# Designing a minibinder against a peptidase S24/S26 domain protein

The target is a peptidase S24/S26A/S26B/S26C domain-containing protein from Candidatus Magasanikbacteria.

Target sequence: MNREIQKAKIATLFLVYIGLFKRNMVIGDSMDPLLHDGDIVFSKKTLDLQIGDIVIARHPFRKKEIVKQIVKIVGNSLELRGLNKNESEDSGTFGSISKKDVLRVIVAKKYKI

Starting binder: GPDDDDDFDVSGLPLNGKQIKMIIKFKPFLETYLERAPDEDDEDIRELRALYRLMQRLLRYNLEQ

In silico complex, binder last:
């Protein structure tokens, strides 16, 4: 875990408005304590994926999207992990995924006070 | 100042023509507002200045390429 997710700012909201970023709600606890169920996150598409990126990806065997961290990159293959040790589903369970199954990278979240 | 670490990296963010037109239309109004803004340490003003710099970088990347 290399960094905290940045707080959403006016520029974040502007980028959503023009359609460059997308607003999503986190479902589940796989990224606890970094992200919690119900957190509002903002994401972008990118071709430049890095270790440490928090991604929204297509599950390789189910019709659902997942939120995980990239922990290893080998060519076009990625290993994903959740931060929550009680989470049962990541690359240890479903193996590596292709870069093309990464839909978006989370770049900011709405902070609660 | 030029030491604002909150700026987004725009090199991977291509825009379509509609998005570019939206920025071109909005940018002068934001510029005028910021020219008249008080010279105070206000979080909202700092965020609007960062937005203005983002708009400049987005246009530079997408129009000069």
């Amino acid at each position: 875990m290399n960094r905290e997710i940045q707080k959403a700012k006016i520029a974040t909201l502007f980028l959503v408005y023009i359609g460059l970023f997308k607003r999503n709600m986190v479902i589940g606890d796989s990224m606890d304590p970094l992200l919690h169920d119900g957190d509002i996150v903002f994401s972008k598409k990118t071709l430049d994926l890095q270790i440490g990126d928090i991604v929204i990806a297509r599950h390789p065997f189910r019709k659902k999207e997942i939120v995980k961290q990239i922990v290893k990159i080998v060519g076009n293959s990625l290993e994903l992990r959740g931060l929550n040790k009680n989470e049962s589903e990541d690359s240890g369970t479903f193996g590596s995924i292709s870069k093309k199954d990464v839909l978006r990278v989370i770049v900011a979240k709405k902070y609660k006070i | 100042g030029p030491d604002d670490d909150d700026d987004f990296d725009v090199s991977g963010l291509p825009l379509n023509g509609k998005q570019i037109k939206m920025i071109i239309k909005f940018k002068p109004f934001l510029e005028t507002y910021l020219e008249r803004a008080p010279d105070e340490d206000d979080e909202d003003i700092r965020e609007l200045r960062a937005l203005y710099r983002l708009m400049q970088r987005l246009l530079r990347y997408n129009l000069e390429q």

All structures here are modeled, and every effect on binding is a prediction rather than a measurement.

## The binder's loop and helices

Binder Leu15, in the loop before helix 1, rests against target Leu20. What does L15S do to binding?

Prediction: Affinity decreases sharply relative to the parent sequence, meaning the best design so far, here the starting binder. No reliable bound structure emerges. Small, polar serine probably cannot replace leucine's hydrophobic contact.

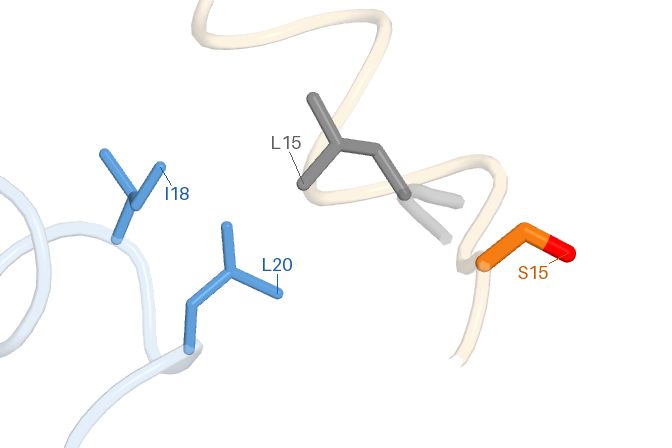
L15S beside target Ile18 and Leu20, with the old side chain gray, the new one orange and target residues blue. Here and below, any dashes link polar atoms that lie close in one sampled model; the discussion ignores those that don't recur across predictions.

Binder Leu13 lies against target Lys44. In helix 2, Glu43 has no steady contact, while Glu47 touches target Lys9 and Ile10 and hydrogen-bonds to the Ile10 backbone. How does L13V/E43T/E47W fare?

Prediction: This design is expected to bind far more weakly, and its placement is uncertain. Tryptophan cannot accept a hydrogen bond as glutamate does, but any of the three changes could be responsible.

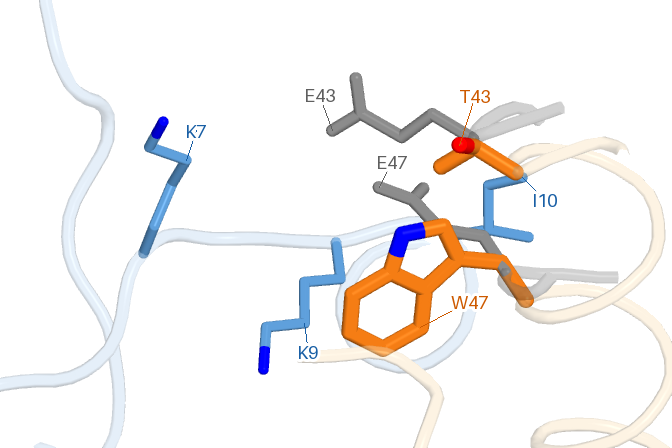
E47W and E43T near target Lys7, Lys9 and Ile10.

In helix 1, binder Met22 covers target Tyr17 and Ile18. What happens with the charged side chain of M22K?

Prediction: Affinity is about the same, and the parent sequence stays. Lysine keeps both contacts and hydrogen-bonds to the Tyr17 backbone, while binder Phe8 gains contact with target Thr12. Lysine's long carbon chain probably stands in for methionine's.

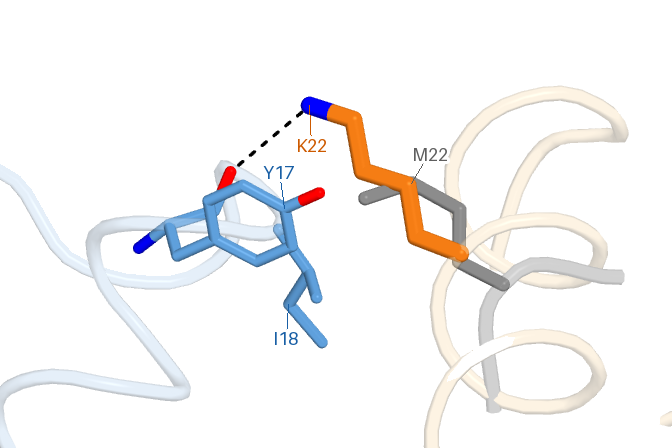
M22K beside target Tyr17 and Ile18.

Binder Pro38 sits in the loop between the helices, with no steady target contact. Does P38E matter?

Prediction: Affinity is essentially unchanged, so the change is not kept. Glu38 also stays clear of the target. Elsewhere, binder Phe8 reaches target Thr12 and Ala108, and the binder's Asp9 backbone hydrogen-bonds to target Lys44, without evident benefit.

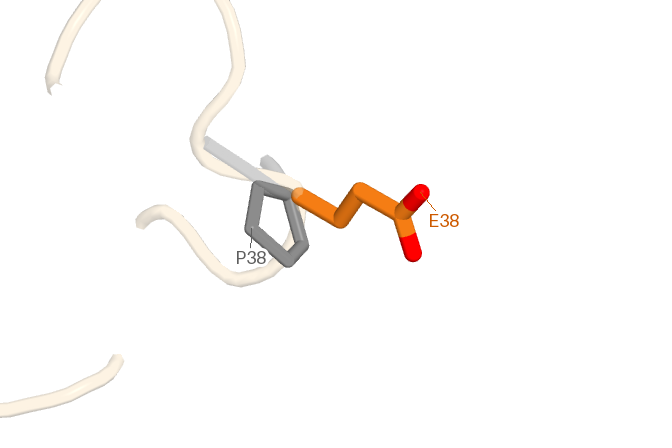
P38E, with no target residue close enough to be drawn.

Binder Asp6, in the N-terminal loop, has no lasting contact at this stage, while Met55 in helix 2 meets target Phe14. What follows from D6E/M55A?

Prediction: Affinity falls steeply, and the model cannot settle on a complex. Alanine may leave a gap beside Phe14, although the longer acid at position 6 could also contribute.

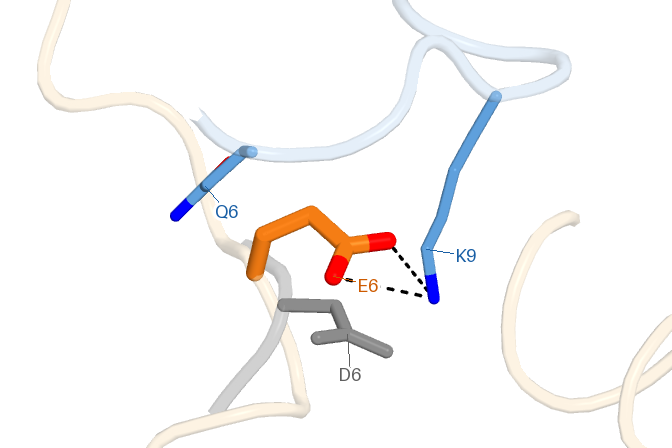
D6E near target Gln6 and Lys9.

## Around target Thr12 and Phe14

Binder Phe8, in the N-terminal loop, lies against target Ala11, Leu15 and Phe21. Binder Glu43 makes no steady contact, and Met55 touches target Phe14. How does F8Y/E43P/M55I compare?

Prediction: Affinity increases, and this design becomes the parent sequence. Tyr8 retains the old contacts, adds target Thr12 and Val107, and hydrogen-bonds to Thr12. Ile55 still meets Phe14, and Pro43 stays off the interface. A hydroxyl added to an already fitting ring is a plausible benefit, but no change is tested alone.

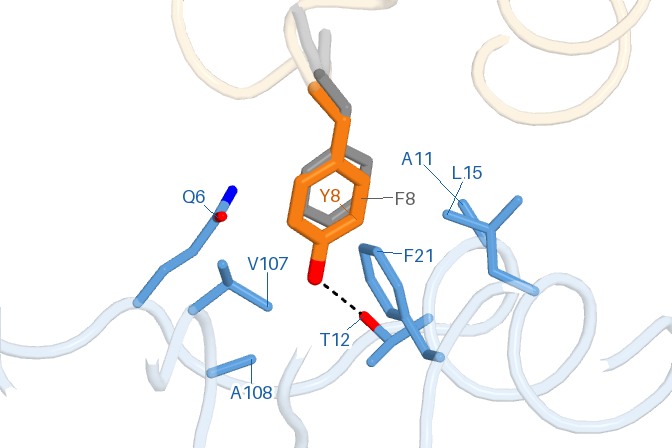
F8Y among target Ala11, Thr12, Leu15, Phe21 and Val107.

Binder Leu13 now only grazes target Leu20, Phe21 and Lys44, while Phe26 in helix 1 sits against target Phe14. What is the effect of L13F/F26G?

Prediction: The pair is predicted to weaken binding greatly. Phe13 settles against target Leu20, but Gly26 loses Phe14, and binder Ile23 loses target Ile18. Replacing an aromatic ring with glycine, which also tends to destabilize helices, is the likelier cause, though the changes are not separated.

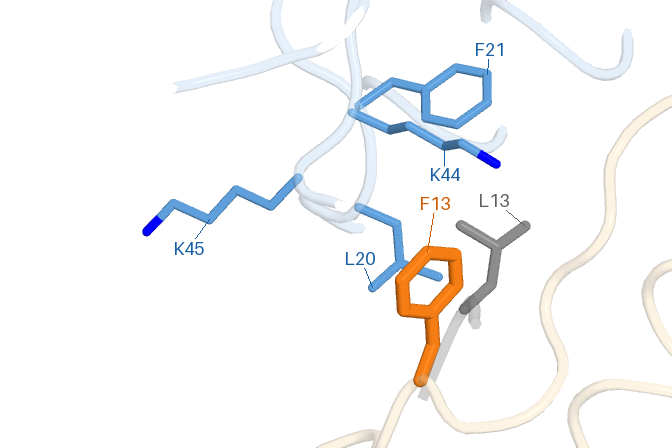
L13F near target Leu20, Phe21 and Lys44.

Binder Phe26 contacts target Phe14, and tyrosine differs from it only by a hydroxyl. What does F26Y do?

Prediction: Affinity is much lower, with no dependable binding arrangement. The hydroxyl may crowd the site or be buried without a partner. The same substitution can evidently suit one position, as it appears to at 8, and not another.

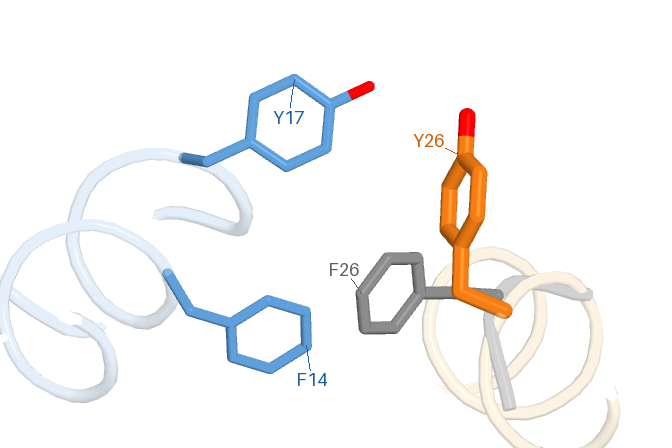
F26Y beside target Phe14 and Tyr17.

## The loop and helix contacts along target Lys9 to Leu20

In the current parent sequence, binder Asp6 touches target Lys9 and forms a salt bridge with it. How does D6W affect binding?

Prediction: Affinity decreases. Trp6 finds no steady contact, and binder Tyr8 loses target Ala11. New contacts, from the binder's Asp9 backbone to target Lys44 and from binder Leu58 to target Leu20, do not compensate. Losing the charge pairing is a reasonable explanation.

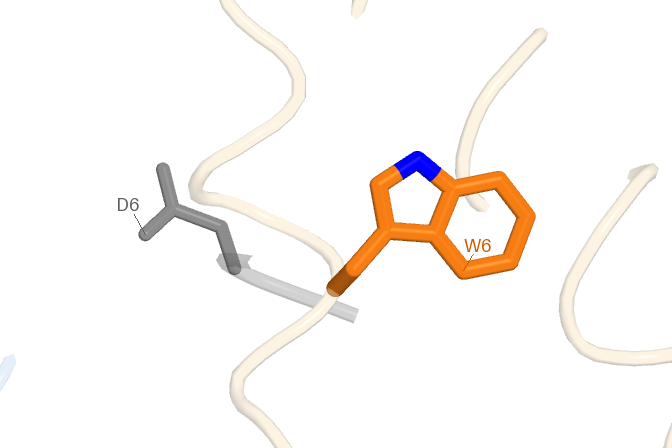
D6W, with the old binder laid onto the new pose and no target residue close enough to be drawn.

Binder Asp6 pairs with target Lys9, and Phe26 lies on target Phe14. What happens when D6I/F26V puts branched hydrophobic residues at both positions?

Prediction: A large drop in affinity is expected, and the binder cannot be placed with confidence. Isoleucine cannot form a salt bridge, and valine may be too short to reach Phe14. Either loss could contribute.

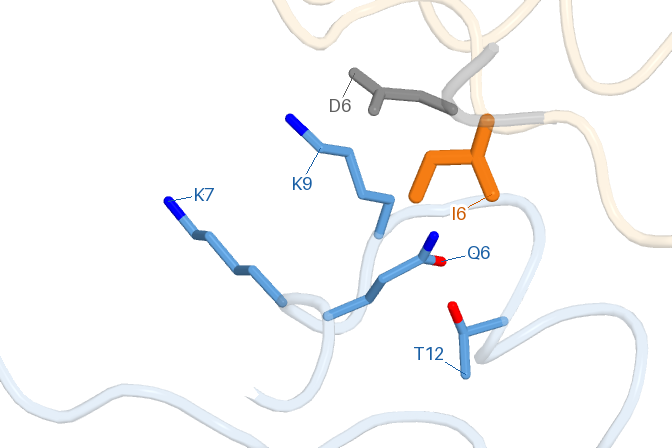
D6I near target Gln6, Lys7, Lys9 and Thr12.

Binder Leu15 touches target Leu20, and Leu48 in helix 2 touches target Ile10. Where does L15Q/L48I lead?

Prediction: It is predicted to weaken binding severely, leaving no trustworthy complex. Glutamine, like serine earlier, brings a polar group to a hydrophobic contact. Isoleucine's different branching at position 48 may also cost something.

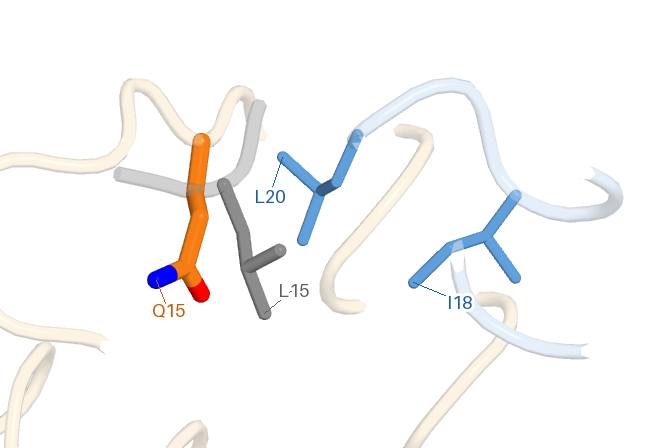
L15Q beside target Ile18 and Leu20.

Binder Tyr8 contacts target Ala11, Thr12, Leu15, Phe21 and Val107, with a hydrogen bond to Thr12. Binder Leu51 in helix 2 covers target Ala11 and Phe14. What about Y8L/L51Q?

Prediction: Affinity is far lower, and the bound position is unresolved. Leucine lacks tyrosine's ring and hydroxyl, while glutamine puts an amide against a nonpolar surface. Both are plausible liabilities, and their shares are unknown.

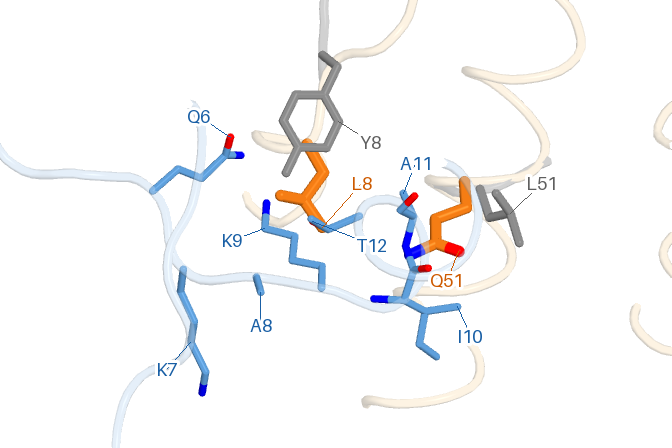
Y8L and L51Q, with the variant laid onto the earlier design's pose, near target Ile10, Ala11 and Thr12.

Binder Gln19 in helix 1 hydrogen-bonds to the backbone of target Ile18. Binder Glu47 does the same with target Ile10 and also touches Lys9. What results when Q19N/E47D shortens each by one carbon?

Prediction: Affinity decreases greatly, and no convincing complex forms in the model. The functional groups are preserved, so reach may be the problem: one or both shorter side chains could fall short of the target backbone.

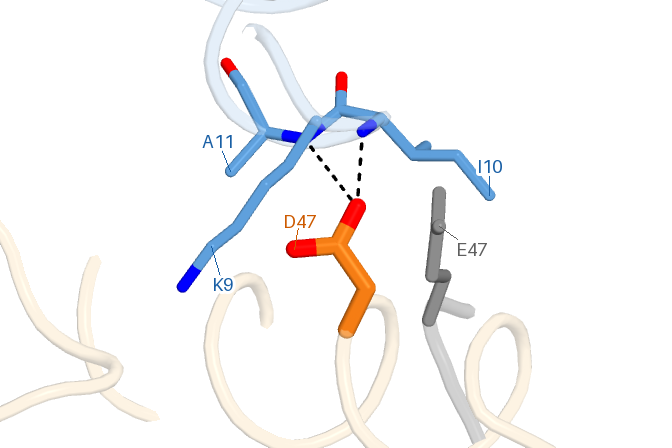
E47D near target Lys9, Ile10 and Ala11.

Binder Leu54 in helix 2 contacts target Leu15. How does the larger side chain of L54F fare?

Prediction: This change is predicted to strengthen binding and joins the parent sequence. Phe54 spans target Ala11 and Leu15, probably filling space that leucine left open. Elsewhere, the binder's Gly12 backbone hydrogen-bonds to target Lys44, binder Leu13 meets target Phe21, and binder Gln19 rests against target Ile18.

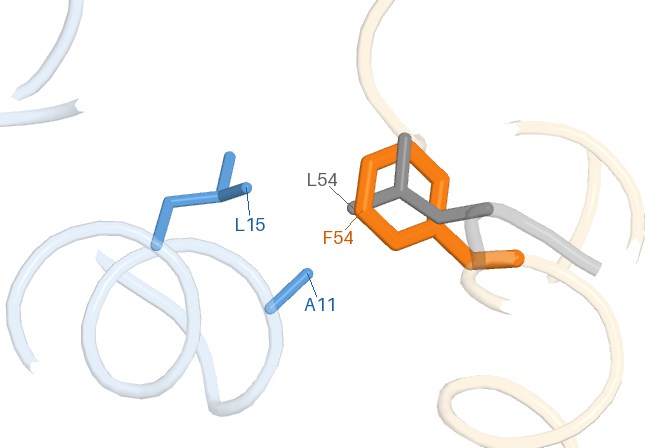
L54F beside target Ala11 and Leu15.

## Helix 1 beside target Ile18

Binder Gly12, in the loop, hydrogen-bonds through its backbone to target Lys44, and Ile23 in helix 1 contacts target Phe14 and Ile18. What does G12E/I23S do?

Prediction: Affinity is higher, and both changes are carried forward. Glu12 keeps the backbone bond, while Ser23 only brushes its neighbors on the target. Binder Leu15 gains target Ile18, and binder Gln19 shifts its hydrogen bond from the backbone of target Ile18 to that of Gly19. A smaller residue at 23 may let the binder settle differently, or glutamate may benefit from the positive Lys44, although no salt bridge appears. Neither change can be credited alone.

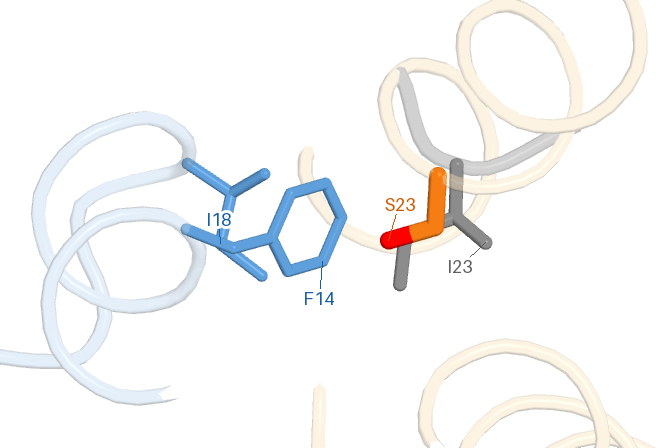
I23S beside target Phe14 and Ile18.

Binder Ser23 makes only glancing contact with target Phe14 and Ile18. What happens with the longer, hydrophobic side chain of S23M?

Prediction: Affinity decreases markedly, so serine stays. Met23 does lie against both target residues, but binder Leu15 loses Ile18. The added bulk may displace a more useful contact, showing that more contact at one position need not improve the whole interface.

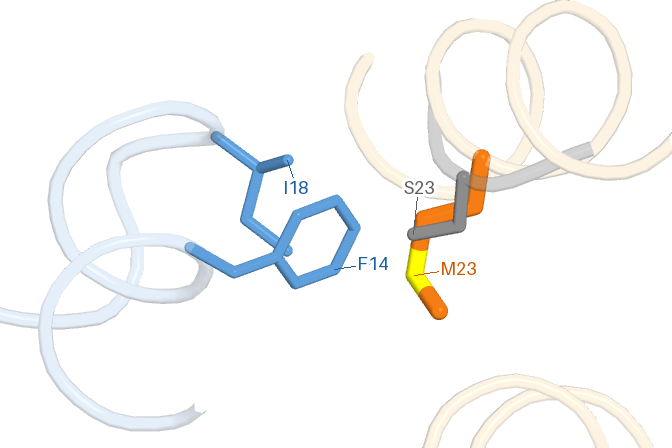
S23M beside target Phe14 and Ile18.

## What this target wants from a binder

The best design carries F8Y/G12E/I23S/E43P/L54F/M55I. Its predicted affinity is far higher than that of the starting binder, and its interface is modeled with confidence.

Final binder: GPDDDDDYDVSELPLNGKQIKMSIKFKPFLETYLERAPDEDDPDIRELRALYRFIQRLLRYNLEQ

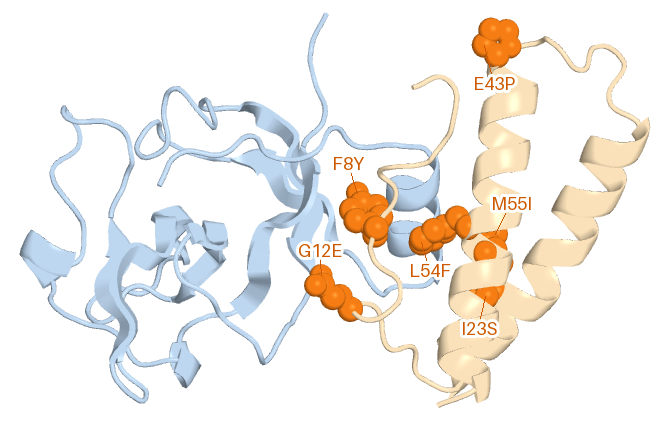
The whole final complex, with the target pale blue, the binder pale orange and side chains that differ from the start shown as orange spheres.

The predictions favor hydrophobic coverage of the target helix from Ile10 to Ile18 and of the adjoining Leu20 and Phe21. On the binder, Phe26, Leu51 and Ile55 meet target Phe14, Leu48 meets Ile10, and Phe54 covers Ala11 and Leu15. The binder's Leu13 and Leu15 lie on target Leu20. Single changes give the clearest guidance: phenylalanine over tyrosine at 26, phenylalanine over leucine at 54, leucine over serine at 15, and serine over methionine at 23.

Polar groups are favored where they have partners. Binder Tyr8 combines ring packing with a hydrogen bond to target Thr12, and Gln19 reaches the target backbone. Asp6 is preferred near target Lys9, although their final link is a backbone hydrogen bond. Glu47 lies against target Ile10, and the Glu12 backbone engages Lys44. Support for the side chains at 8, 12, 19, 47, 48, 51 and 55 comes only from combined changes. Position 22 accepts methionine or lysine, and position 38 accepts proline or glutamate.

The predictions disfavor polar replacements at binder positions 15 and 51, departures from Phe26, hydrophobic replacements for Asp6, shortening Gln19 and Glu47 together, and methionine's bulk at position 23.